Interviewer: An arginine projects from a strand beside a hydrophobic patch on our target, an ArsR family transcriptional regulator from the Asgard group. The binder is an antibody Fv.

Target: MNKNGTWKVTPLKSCILAILEKRGGVIIENDLENSLRDMYGDFSESELNKALMTLENQGLVHVGWISKTKRRIQAMTKDMHFLAVGED

Starting design: VH: QVQLEQSGAEVKKPGSSVKVSCKASGPGFSNSIISWVRQAPGQGLEWMGRILIFLDRTNYAQKFQGRVTFTADKSTATSYMELRSLKSEDTAVYYCARTDFKDYIDAMDVWGLGTTVTVSS VL: DIVMTQSPLSLPVIPGEPASISCRSSQSLQHGNYTIYLDWYLQKPGQSPQLLIYLLNIRASGVPDRFSGSGSGTDFTLTISRVEAEDVGVYYCLQNDAPRPSTFGGGTKLEIK

This is the structural model for those sequences.
């Protein structure tokens, strides 16, 4: 399976939701980034920020902060398992 | 200024149940996590479990699985811990604790004062 | 569940001297570059517990910089560079990696000689 950006089967947003479900509904940014690199592959900070903003605008996640530079992502929907792809 | 107010002390007989309340003041209850921790007399802290209020999702320590239920009422900003089939070894102080949403700390940084539960015949 | 073992059980100290408290986990809490979810709490006599350190080495608000946390793998340390009389109480480590159940260490009682 190619995890580069060219042949990615699963959208970044779907991978974020899958990782959140695996982590019980809460994850901090450092761990989300590590899990995404394993599941999705390479991505930019801009791509991650856009994906998180989209999910938050849709009411699917809440993005908070655990410090001035580190985020905490909480699932706001119980339907994460319907959108989860690439689970381990 | 998040504060946690716990219900008063209780004396219970073996085999009964107890329900301890934990009322949060201040903002952010609906997006928070409430943990329950107990301490038997002269003993250390024992983690019982947590409830993710925003998902109504619970994680219980294996020791309490099947005997404990956490619930929450978002409208009153109150969390509840119910422990069933009480035994004398359940005599303890029961604390609720919450992630301090104001500082975005992912740890138990706001604690209630504790509720003493005494189980005796 | 992960077992957390603290040592020593009791730690008498002279004010002004350093102190170290050890916490060992039954499984590694370190997985590559992932965050290490290891917290430290202090319970002063007659009080509720209070958070000192979270995420291995981040001091909670209001905690003096004489407190520091460190460690890796299965071995973790809380260090107090200069003990003060107000530091007496029982110190607990906690592994706190949701959704896994959290577990406290057995506690270390710090007391003044």
């Amino acid at each position: 399976m190619n995890k580069n950006g060219t042949w990615k089967v699963t959208p970044l947003k779907s991978c974020i939701l899958a990782i959140l479900e695996k982590r019980g509904g809460v994850i901090i940014e450092n761990d989300l980034e590590n899990s995404l690199r394993d599941m999705y592959g390479d991505f930019s900070e801009s791509e991650l920020n856009k994906a998180l903003m989209t999910l938050e605008n849709q009411g699917l996640v809440h993005v908070g902060w655990i410090s001035k530079t580190k985020r905490r992502i909480q699932a706001m929907t119980k339907d994460m398992h319907f959108l989860a792809v690439g689970e381990d | 200024q998040v504060q946690l107010e716990q219900s008063g002390a209780e004396v219970k007989k073996p085999g009964s149940s107890v329900k301890v309340s934990c009322k949060a003041s201040g903002p952010g209850f609906s997006n928070s996590i409430i943990s329950w921790v107990r301490q038997a007399p002269g003993q250390g802290l024992e983690w019982m479990g947590r409830i993710l209020i925003f998902l109504d999702r619970t994680n219980y320590a294996q020791k309490f699985q099947g005997r404990v239920t956490f619930t929450a009422d978002k409208s009153t900003a109150t969390s509840y811990m119910e422990l069933r089939s009480l035994k004398s070894e359940d005599t303890a102080v029961y604390y609720c604790a919450r992630t301090d949403f104001k500082d975005y700390i992912d740890a138990m940084d706001v604690w209630g004062l504790g509720t003493t539960v005494t189980v005796s015949s | 569940d992960i077992v957390m073992t603290q040592s020593p059980l009791s730690l008498p100290v002279i004010p002004g001297e350093p102190a170290s408290i050890s916490c060992r986990s039954s499984q590694s809490l370190q997985h590559g570059n992932y965050t290490i979810y290891l917290d430290w709490y202090l319970q002063k006599p007659g009080q509720s517990p209070q958070l000192l350190i979270y995420l291995l080495n981040i001091r909670a608000s209001g905690v003096p910089d004489r407190f520091s946390g460190s460690g890796s793998g299965t071995d973790f340390t809380l260090t107090i560079s200069r003990v003060e009389a107000e530091d007496v109480g029982v110190y607990y480590c906690l592994q706190n990696d949701a959704p896994r159940p959290s577990t406290f260490g057995g506690g270390t009682k710090l007391e003044i000689k």

How should we read its mutants?

Designer: All structures and outcomes here are computed, not measured. Numbering is sequential along each chain. Antibody residues are marked heavy or light; all others are the target's. Each mutant is built on and compared with the reference, the best design so far.

Interviewer: What does heavy Phe54Ile/light Thr35Leu do?

Designer: Heavy Phe54 rests against Val26, Gln74 and Met76; light Thr35 touches Ile28 and hydrogen-bonds to Asn30 and Asp31. Predicted affinity decreases sharply, and no reliable pose emerges. Losing either the ring or the hydroxyl could be responsible.

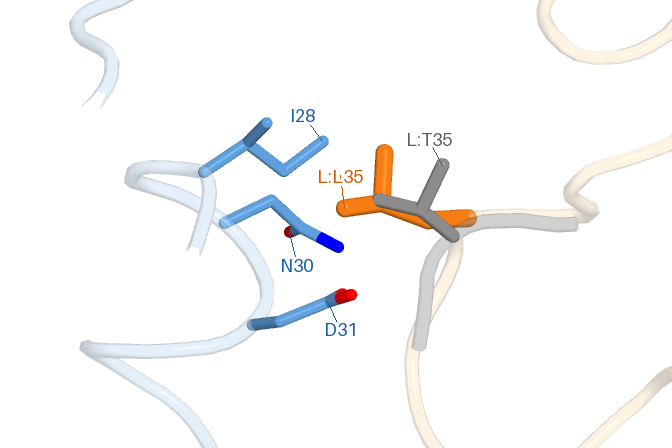
Light Thr35Leu, overlaid on the earlier pose near Ile28, Asn30 and Asp31, with the old side chain gray, the new orange and target residues blue. Here and below, any dashes link polar atoms that lie close in one sampled model; the text follows the consensus of the predictions, so the two can differ.

Interviewer: And heavy Phe101Leu/Ile105Phe?

Designer: In CDR-H3, heavy Phe101 grazes Arg72 and Gln74, while heavy Ile105 lacks steady contact. The pair is predicted to be neutral and is set aside. Heavy Leu101 engages Arg72, and heavy Phe105 covers Val26, Ile27, Ile28, Ile66 and Arg72. Why that brings no gain is unclear.

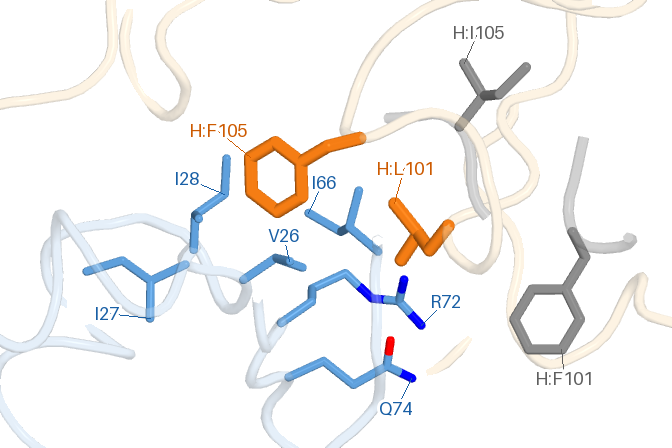
Heavy Phe101Leu/Ile105Phe near Val26, Ile28 and Arg72, with the old binder overlaid on the new pose.

Interviewer: What about heavy Asp106Met/light Asn33Gly?

Designer: Heavy Asp106 forms a salt bridge with Arg72; light Asn33 makes backbone hydrogen bonds to Asn30 and Asn34. Predicted affinity increases, making this the reference. Light Gly33 keeps both bonds, which need no side chain, and heavy Met106 has no stable contact. The bridge seems dispensable, though neither mutation can be credited alone.

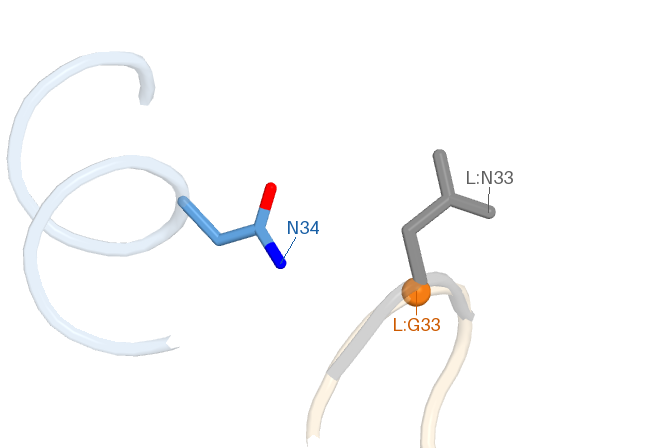
Light Asn33Gly beside Asn34.

Interviewer: And heavy Asp103Lys/light Pro99Ala?

Designer: Heavy Asp103 brushes Ile66; light Pro99, in CDR-L3, lies against Arg23 and Gly24. This mutant outperforms in silico and becomes the reference. Heavy Lys103 still only brushes Ile66, light Ala99 retains Arg23, and light Ala98 meets Gly24. Heavy Asn31 gains a hydrogen bond to Gln74. Removing proline may let the loop settle differently.

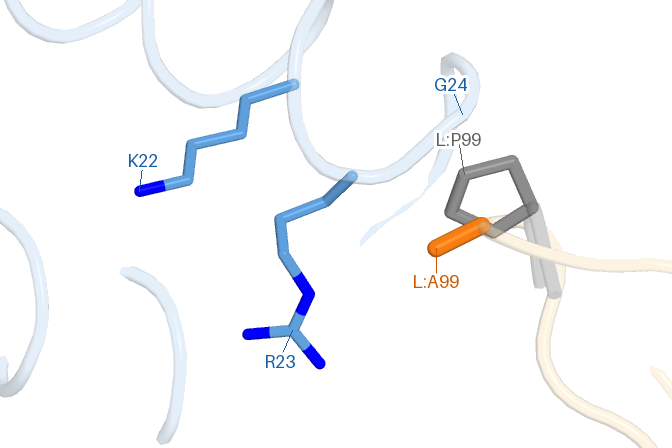
Light Pro99Ala beside Lys22, Arg23 and Gly24.

Interviewer: How does heavy Leu52Asn/light Tyr37Gln fare?

Designer: Heavy Leu52 skims Gly24, and light Tyr37 hydrogen-bonds to Asp31. The mutant is much less likely to bind, by the model, and has no dependable pose. Glutamine may fall short of Asp31.

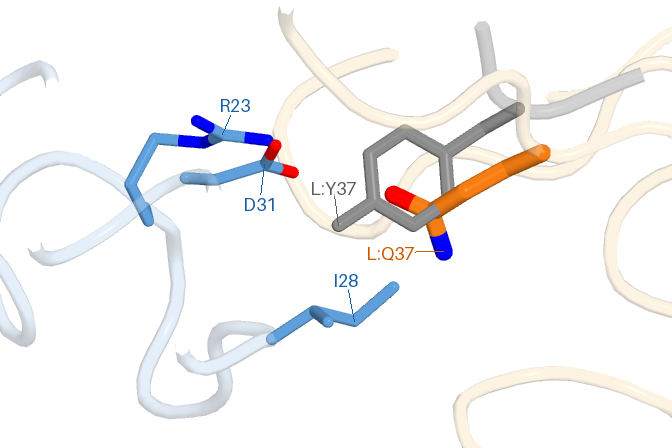
Light Tyr37Gln near Arg23, Ile28 and Asp31.

Interviewer: And heavy Leu55Asp/light Gly33Asn?

Designer: Heavy Leu55 contacts Ala75, Met76 and Thr77; the light Gly33 backbone bonds to Asn34. The pair is predicted to weaken binding. Heavy Asp55 loses Met76, and light Asn33 loses the bond. A carboxylate probably suits the greasy methionine poorly.

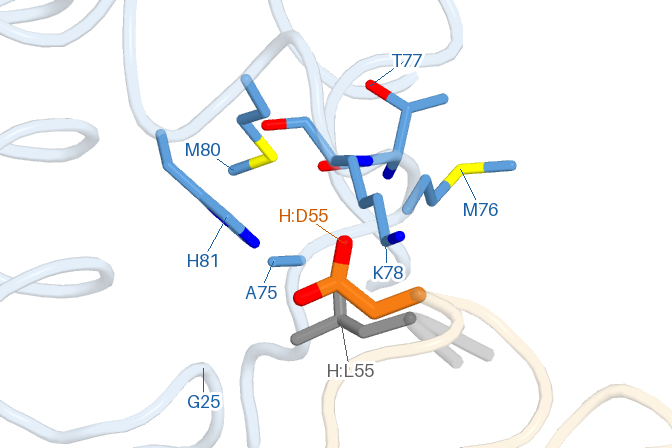
Heavy Leu55Asp beside Ala75, Met76 and Thr77.

Interviewer: What happens with heavy Ile33Thr/Lys103Ser?

Designer: Heavy Ile33 just reaches Arg72, as heavy Lys103 does Ile66. Predicted affinity decreases greatly. Neither replacement holds a contact, and heavy Asn31 and heavy Asp56 lose their links to Gln74 and Lys78, respectively. The effect may be indirect, through loop shape.

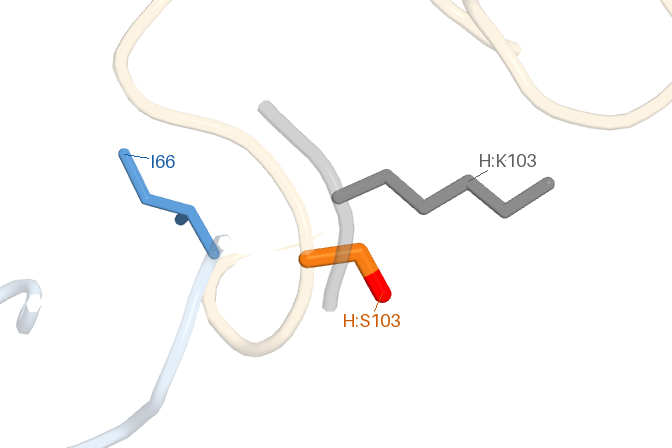
Heavy Lys103Ser near Ile66.

Interviewer: And light Tyr37Trp/Ala99Ser?

Designer: Light Tyr37 bonds to Asp31, and light Ala99 touches Arg23. This mutant underperforms badly in silico. Light Ser99 retains Arg23, but light Trp37 leans on Ile28 without the Asp31 bond. As with glutamine, the missing tyrosine hydroxyl may matter.

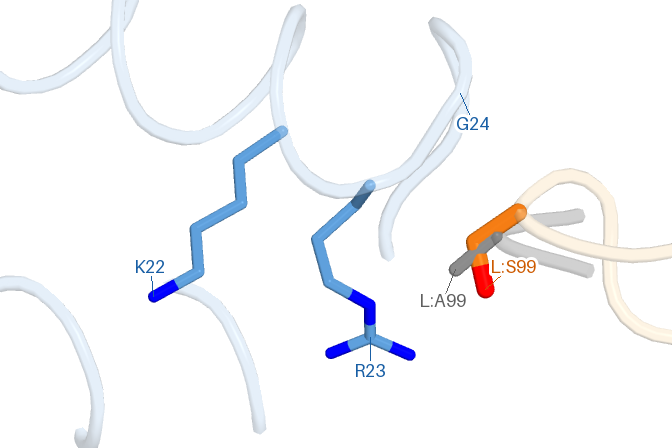
Light Ala99Ser beside Lys22, Arg23 and Gly24.

Interviewer: What of heavy Phe54Asn/light Ala98Trp?

Designer: Heavy Phe54 sits against Gln74 and Met76, light Ala98 against Gly24. The pair is predicted to be strongly deleterious, with no trustworthy pose. Asparagine offers little nonpolar surface, and tryptophan might crowd the target's loop.

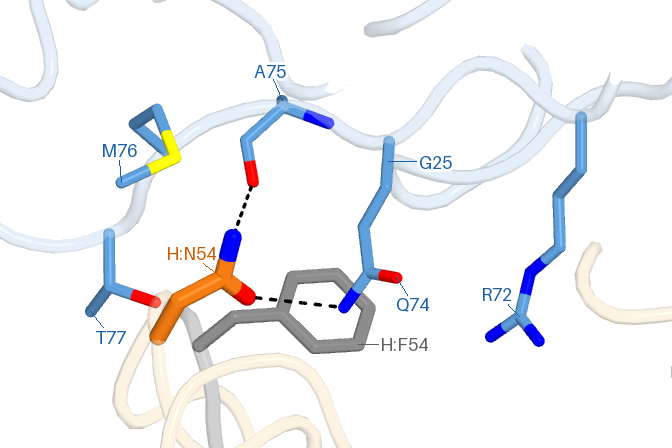
Heavy Phe54Asn near Gln74 and Met76.

Interviewer: And light Thr35Arg/Asp97Asn?

Designer: Light Thr35 bonds to Asp31 through backbone and side chain; light Asp97 grazes Arg23. Predicted affinity decreases steeply, and the binder cannot be placed confidently. Despite its complementary charge, arginine may be too long to replace threonine beside Asp31.

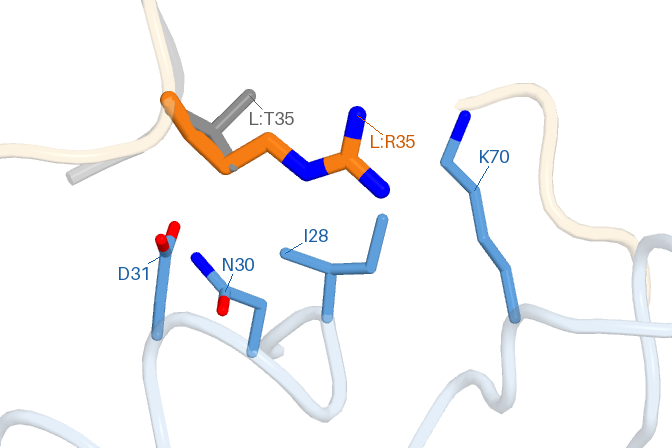
Light Thr35Arg, overlaid on the earlier pose near Ile28, Asn30 and Asp31.

Interviewer: How about heavy Phe54Leu/Arg57Thr?

Designer: In CDR-H2, heavy Phe54 contacts Gln74 and Met76, while heavy Arg57 forms a salt bridge with Glu21. These mutations are predicted to weaken binding greatly. Heavy Leu54 keeps only Met76, and heavy Thr57 touches Lys78 instead. Both lost packing and lost charge pairing could contribute.

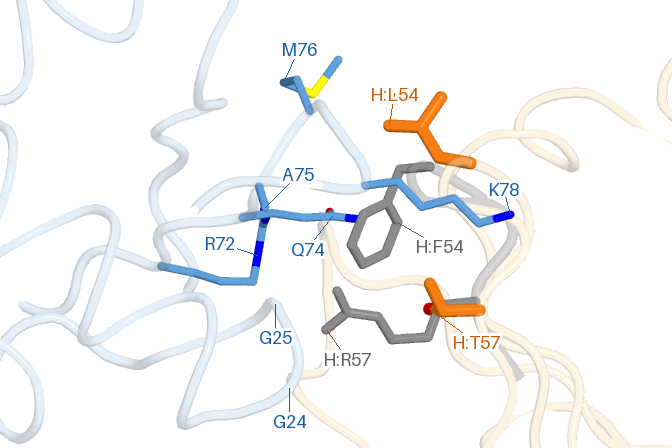
Heavy Phe54Leu/Arg57Thr near Gln74, Met76 and Lys78.

Interviewer: And heavy Asn31Tyr/light Ala98His?

Designer: Heavy Asn31 hydrogen-bonds to Gln74; light Ala98 meets Gly24. The mutant underperforms in silico. Heavy Tyr31 reaches His62 and Met76, with a backbone bond to Gln74, and light His98 touches Val26. However, CDR-H3 loses contacts with Arg72, suggesting that the added bulk shifts the fit.

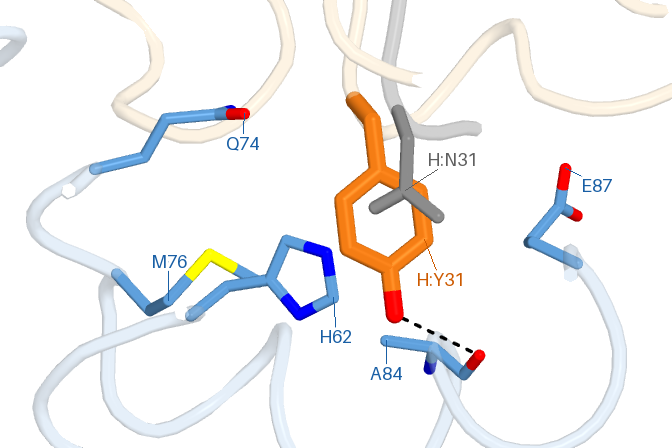
Heavy Asn31Tyr near His62, Gln74 and Met76.

Interviewer: What does heavy Leu55Phe/Phe101Leu do?

Designer: Heavy Leu55 lies along Ala75, Met76 and Thr77; heavy Phe101 skims His62, Ile66, Arg72 and Gln74. By the model, this mutant is far less likely to bind, and its pose is uncertain. Heavy Leu101 was tolerated in the neutral pair, so suspicion falls on the bulkier heavy Phe55.

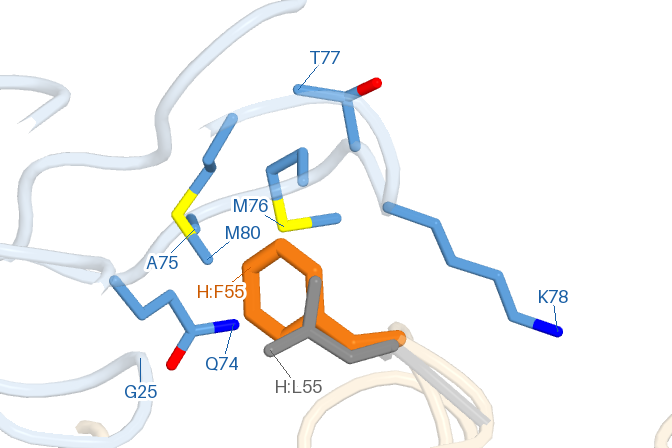
Heavy Leu55Phe, overlaid on the earlier pose near Ala75, Met76 and Thr77.

Interviewer: And heavy Phe54Tyr/Tyr104Asn?

Designer: Heavy Phe54 touches Gln74 and Met76; the heavy Tyr104 backbone bonds to Arg72. The pair is predicted to be deleterious. Heavy Asn104 preserves that bond, but heavy Tyr54 loses Met76. The extra hydroxyl may displace the ring.

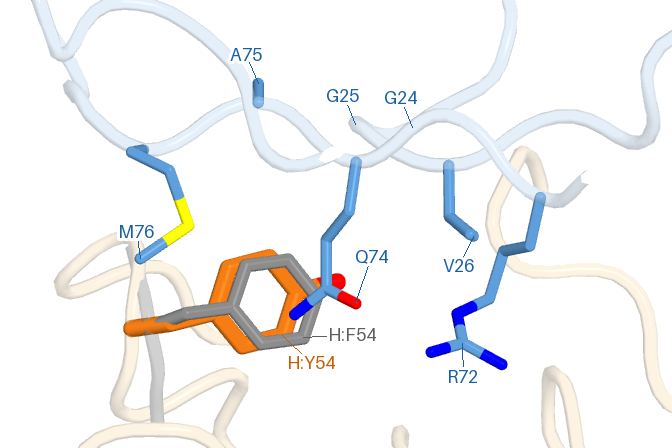
Heavy Phe54Tyr near Val26, Gln74 and Met76.

Interviewer: What about heavy Phe101Leu/Ile105Phe on the present reference?

Designer: Heavy Phe101 makes only glancing contacts, while heavy Ile105 now rests on Ile28, Ile66 and Arg72. The pair is predicted to be beneficial and joins the reference. Heavy Leu101 meets Val26 and Arg72; heavy Phe105 keeps the isoleucine's partners and adds Val26 and Ile27, probably covering the hydrophobic strands more fully. Since the same pair was neutral before, its benefit seems to depend on the mutations kept in between.

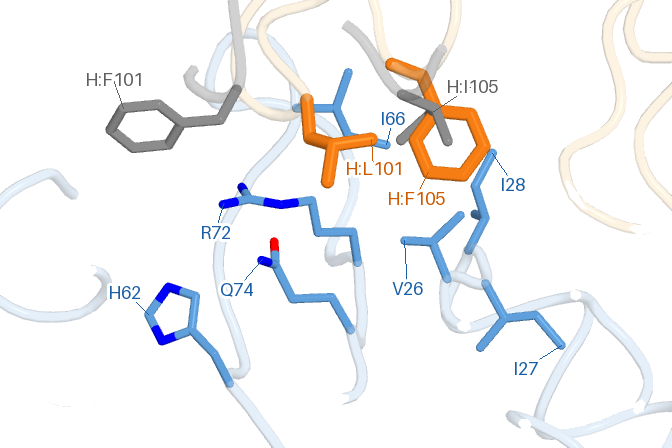
Heavy Phe101Leu/Ile105Phe beside Val26, Ile27, Ile28, Ile66 and Arg72.

Interviewer: And heavy Phe29Met/light Asp97Ser?

Designer: Heavy Phe29 has no lasting target contact; light Asp97 now forms a salt bridge with Arg23. Predicted affinity decreases. Neither new residue holds the target, so the lost bridge is a plausible cause, though heavy Phe29 might support its own loop.

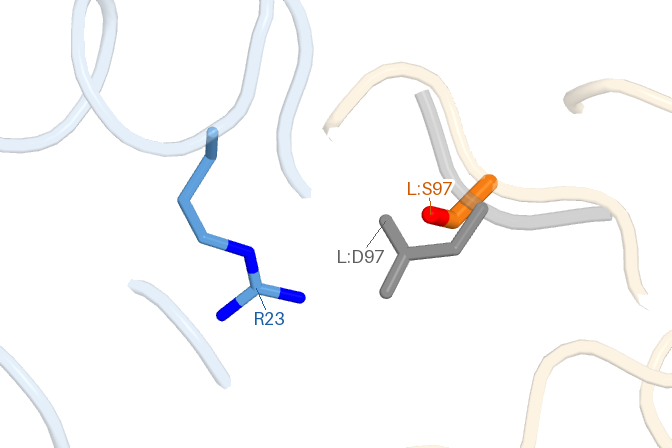
Light Asp97Ser beside Arg23.

Interviewer: How does heavy Leu101Gly/light Leu55Arg fare?

Designer: Heavy Leu101 contacts Val26 and Arg72; light Leu55 contacts Ile28 and Lys70. The pair is predicted to weaken binding severely. Heavy Gly101 scarcely reaches Ile66 and Arg72, and light Arg55 keeps only Ile28. Glycine probably leaves a gap, and arginine may repel Lys70.

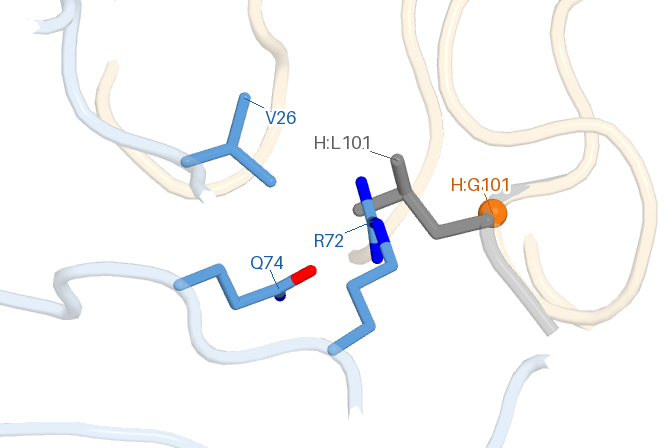
Heavy Leu101Gly near Val26, Arg72 and Gln74.

Interviewer: Which design ranks highest overall?

Designer: The one carrying heavy Phe101Leu/Asp103Lys/Ile105Phe/Asp106Met and light Asn33Gly/Pro99Ala. It far outperforms the start in silico, with a confidently predicted interface.

Its sequence: VH: QVQLEQSGAEVKKPGSSVKVSCKASGPGFSNSIISWVRQAPGQGLEWMGRILIFLDRTNYAQKFQGRVTFTADKSTATSYMELRSLKSEDTAVYYCARTDLKKYFMAMDVWGLGTTVTVSS VL: DIVMTQSPLSLPVIPGEPASISCRSSQSLQHGGYTIYLDWYLQKPGQSPQLLIYLLNIRASGVPDRFSGSGSGTDFTLTISRVEAEDVGVYYCLQNDAARPSTFGGGTKLEIK

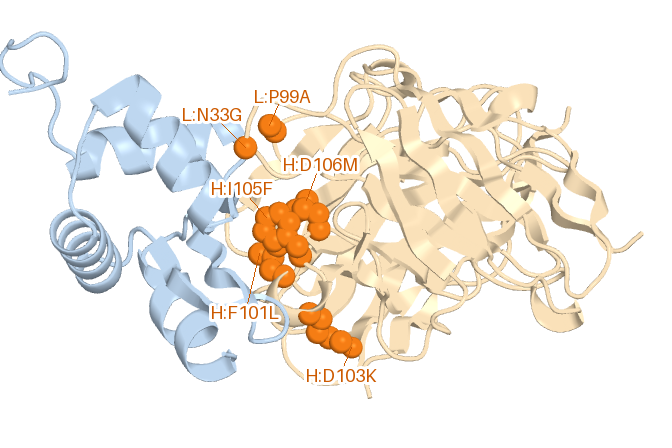
The final complex, target pale blue and binder pale orange, with side chains that differ from the start as orange spheres.

Interviewer: What does this target want from a binder?

Designer: The mutations come in pairs, so individual preferences are inferences. The predictions favor a hydrophobic center: heavy Leu101 and heavy Phe105 over the strands around Val26 and Arg72, heavy Phe54 and heavy Leu55 around Met76, and light Leu55 on Ile28.

Around that center, they favor matched polar partners: hydroxyls from light Thr35 and light Tyr37 for Asp31, heavy Asn31 for Gln74, and opposite charges from heavy Arg57 for Glu21 and light Asp97 for Arg23. Small residues suit light positions 33, 98 and 99.

They argue against replacing heavy Phe54, putting an acid or a ring at heavy position 55, removing the side chain at heavy position 101, or giving up the hydroxyls facing Asp31.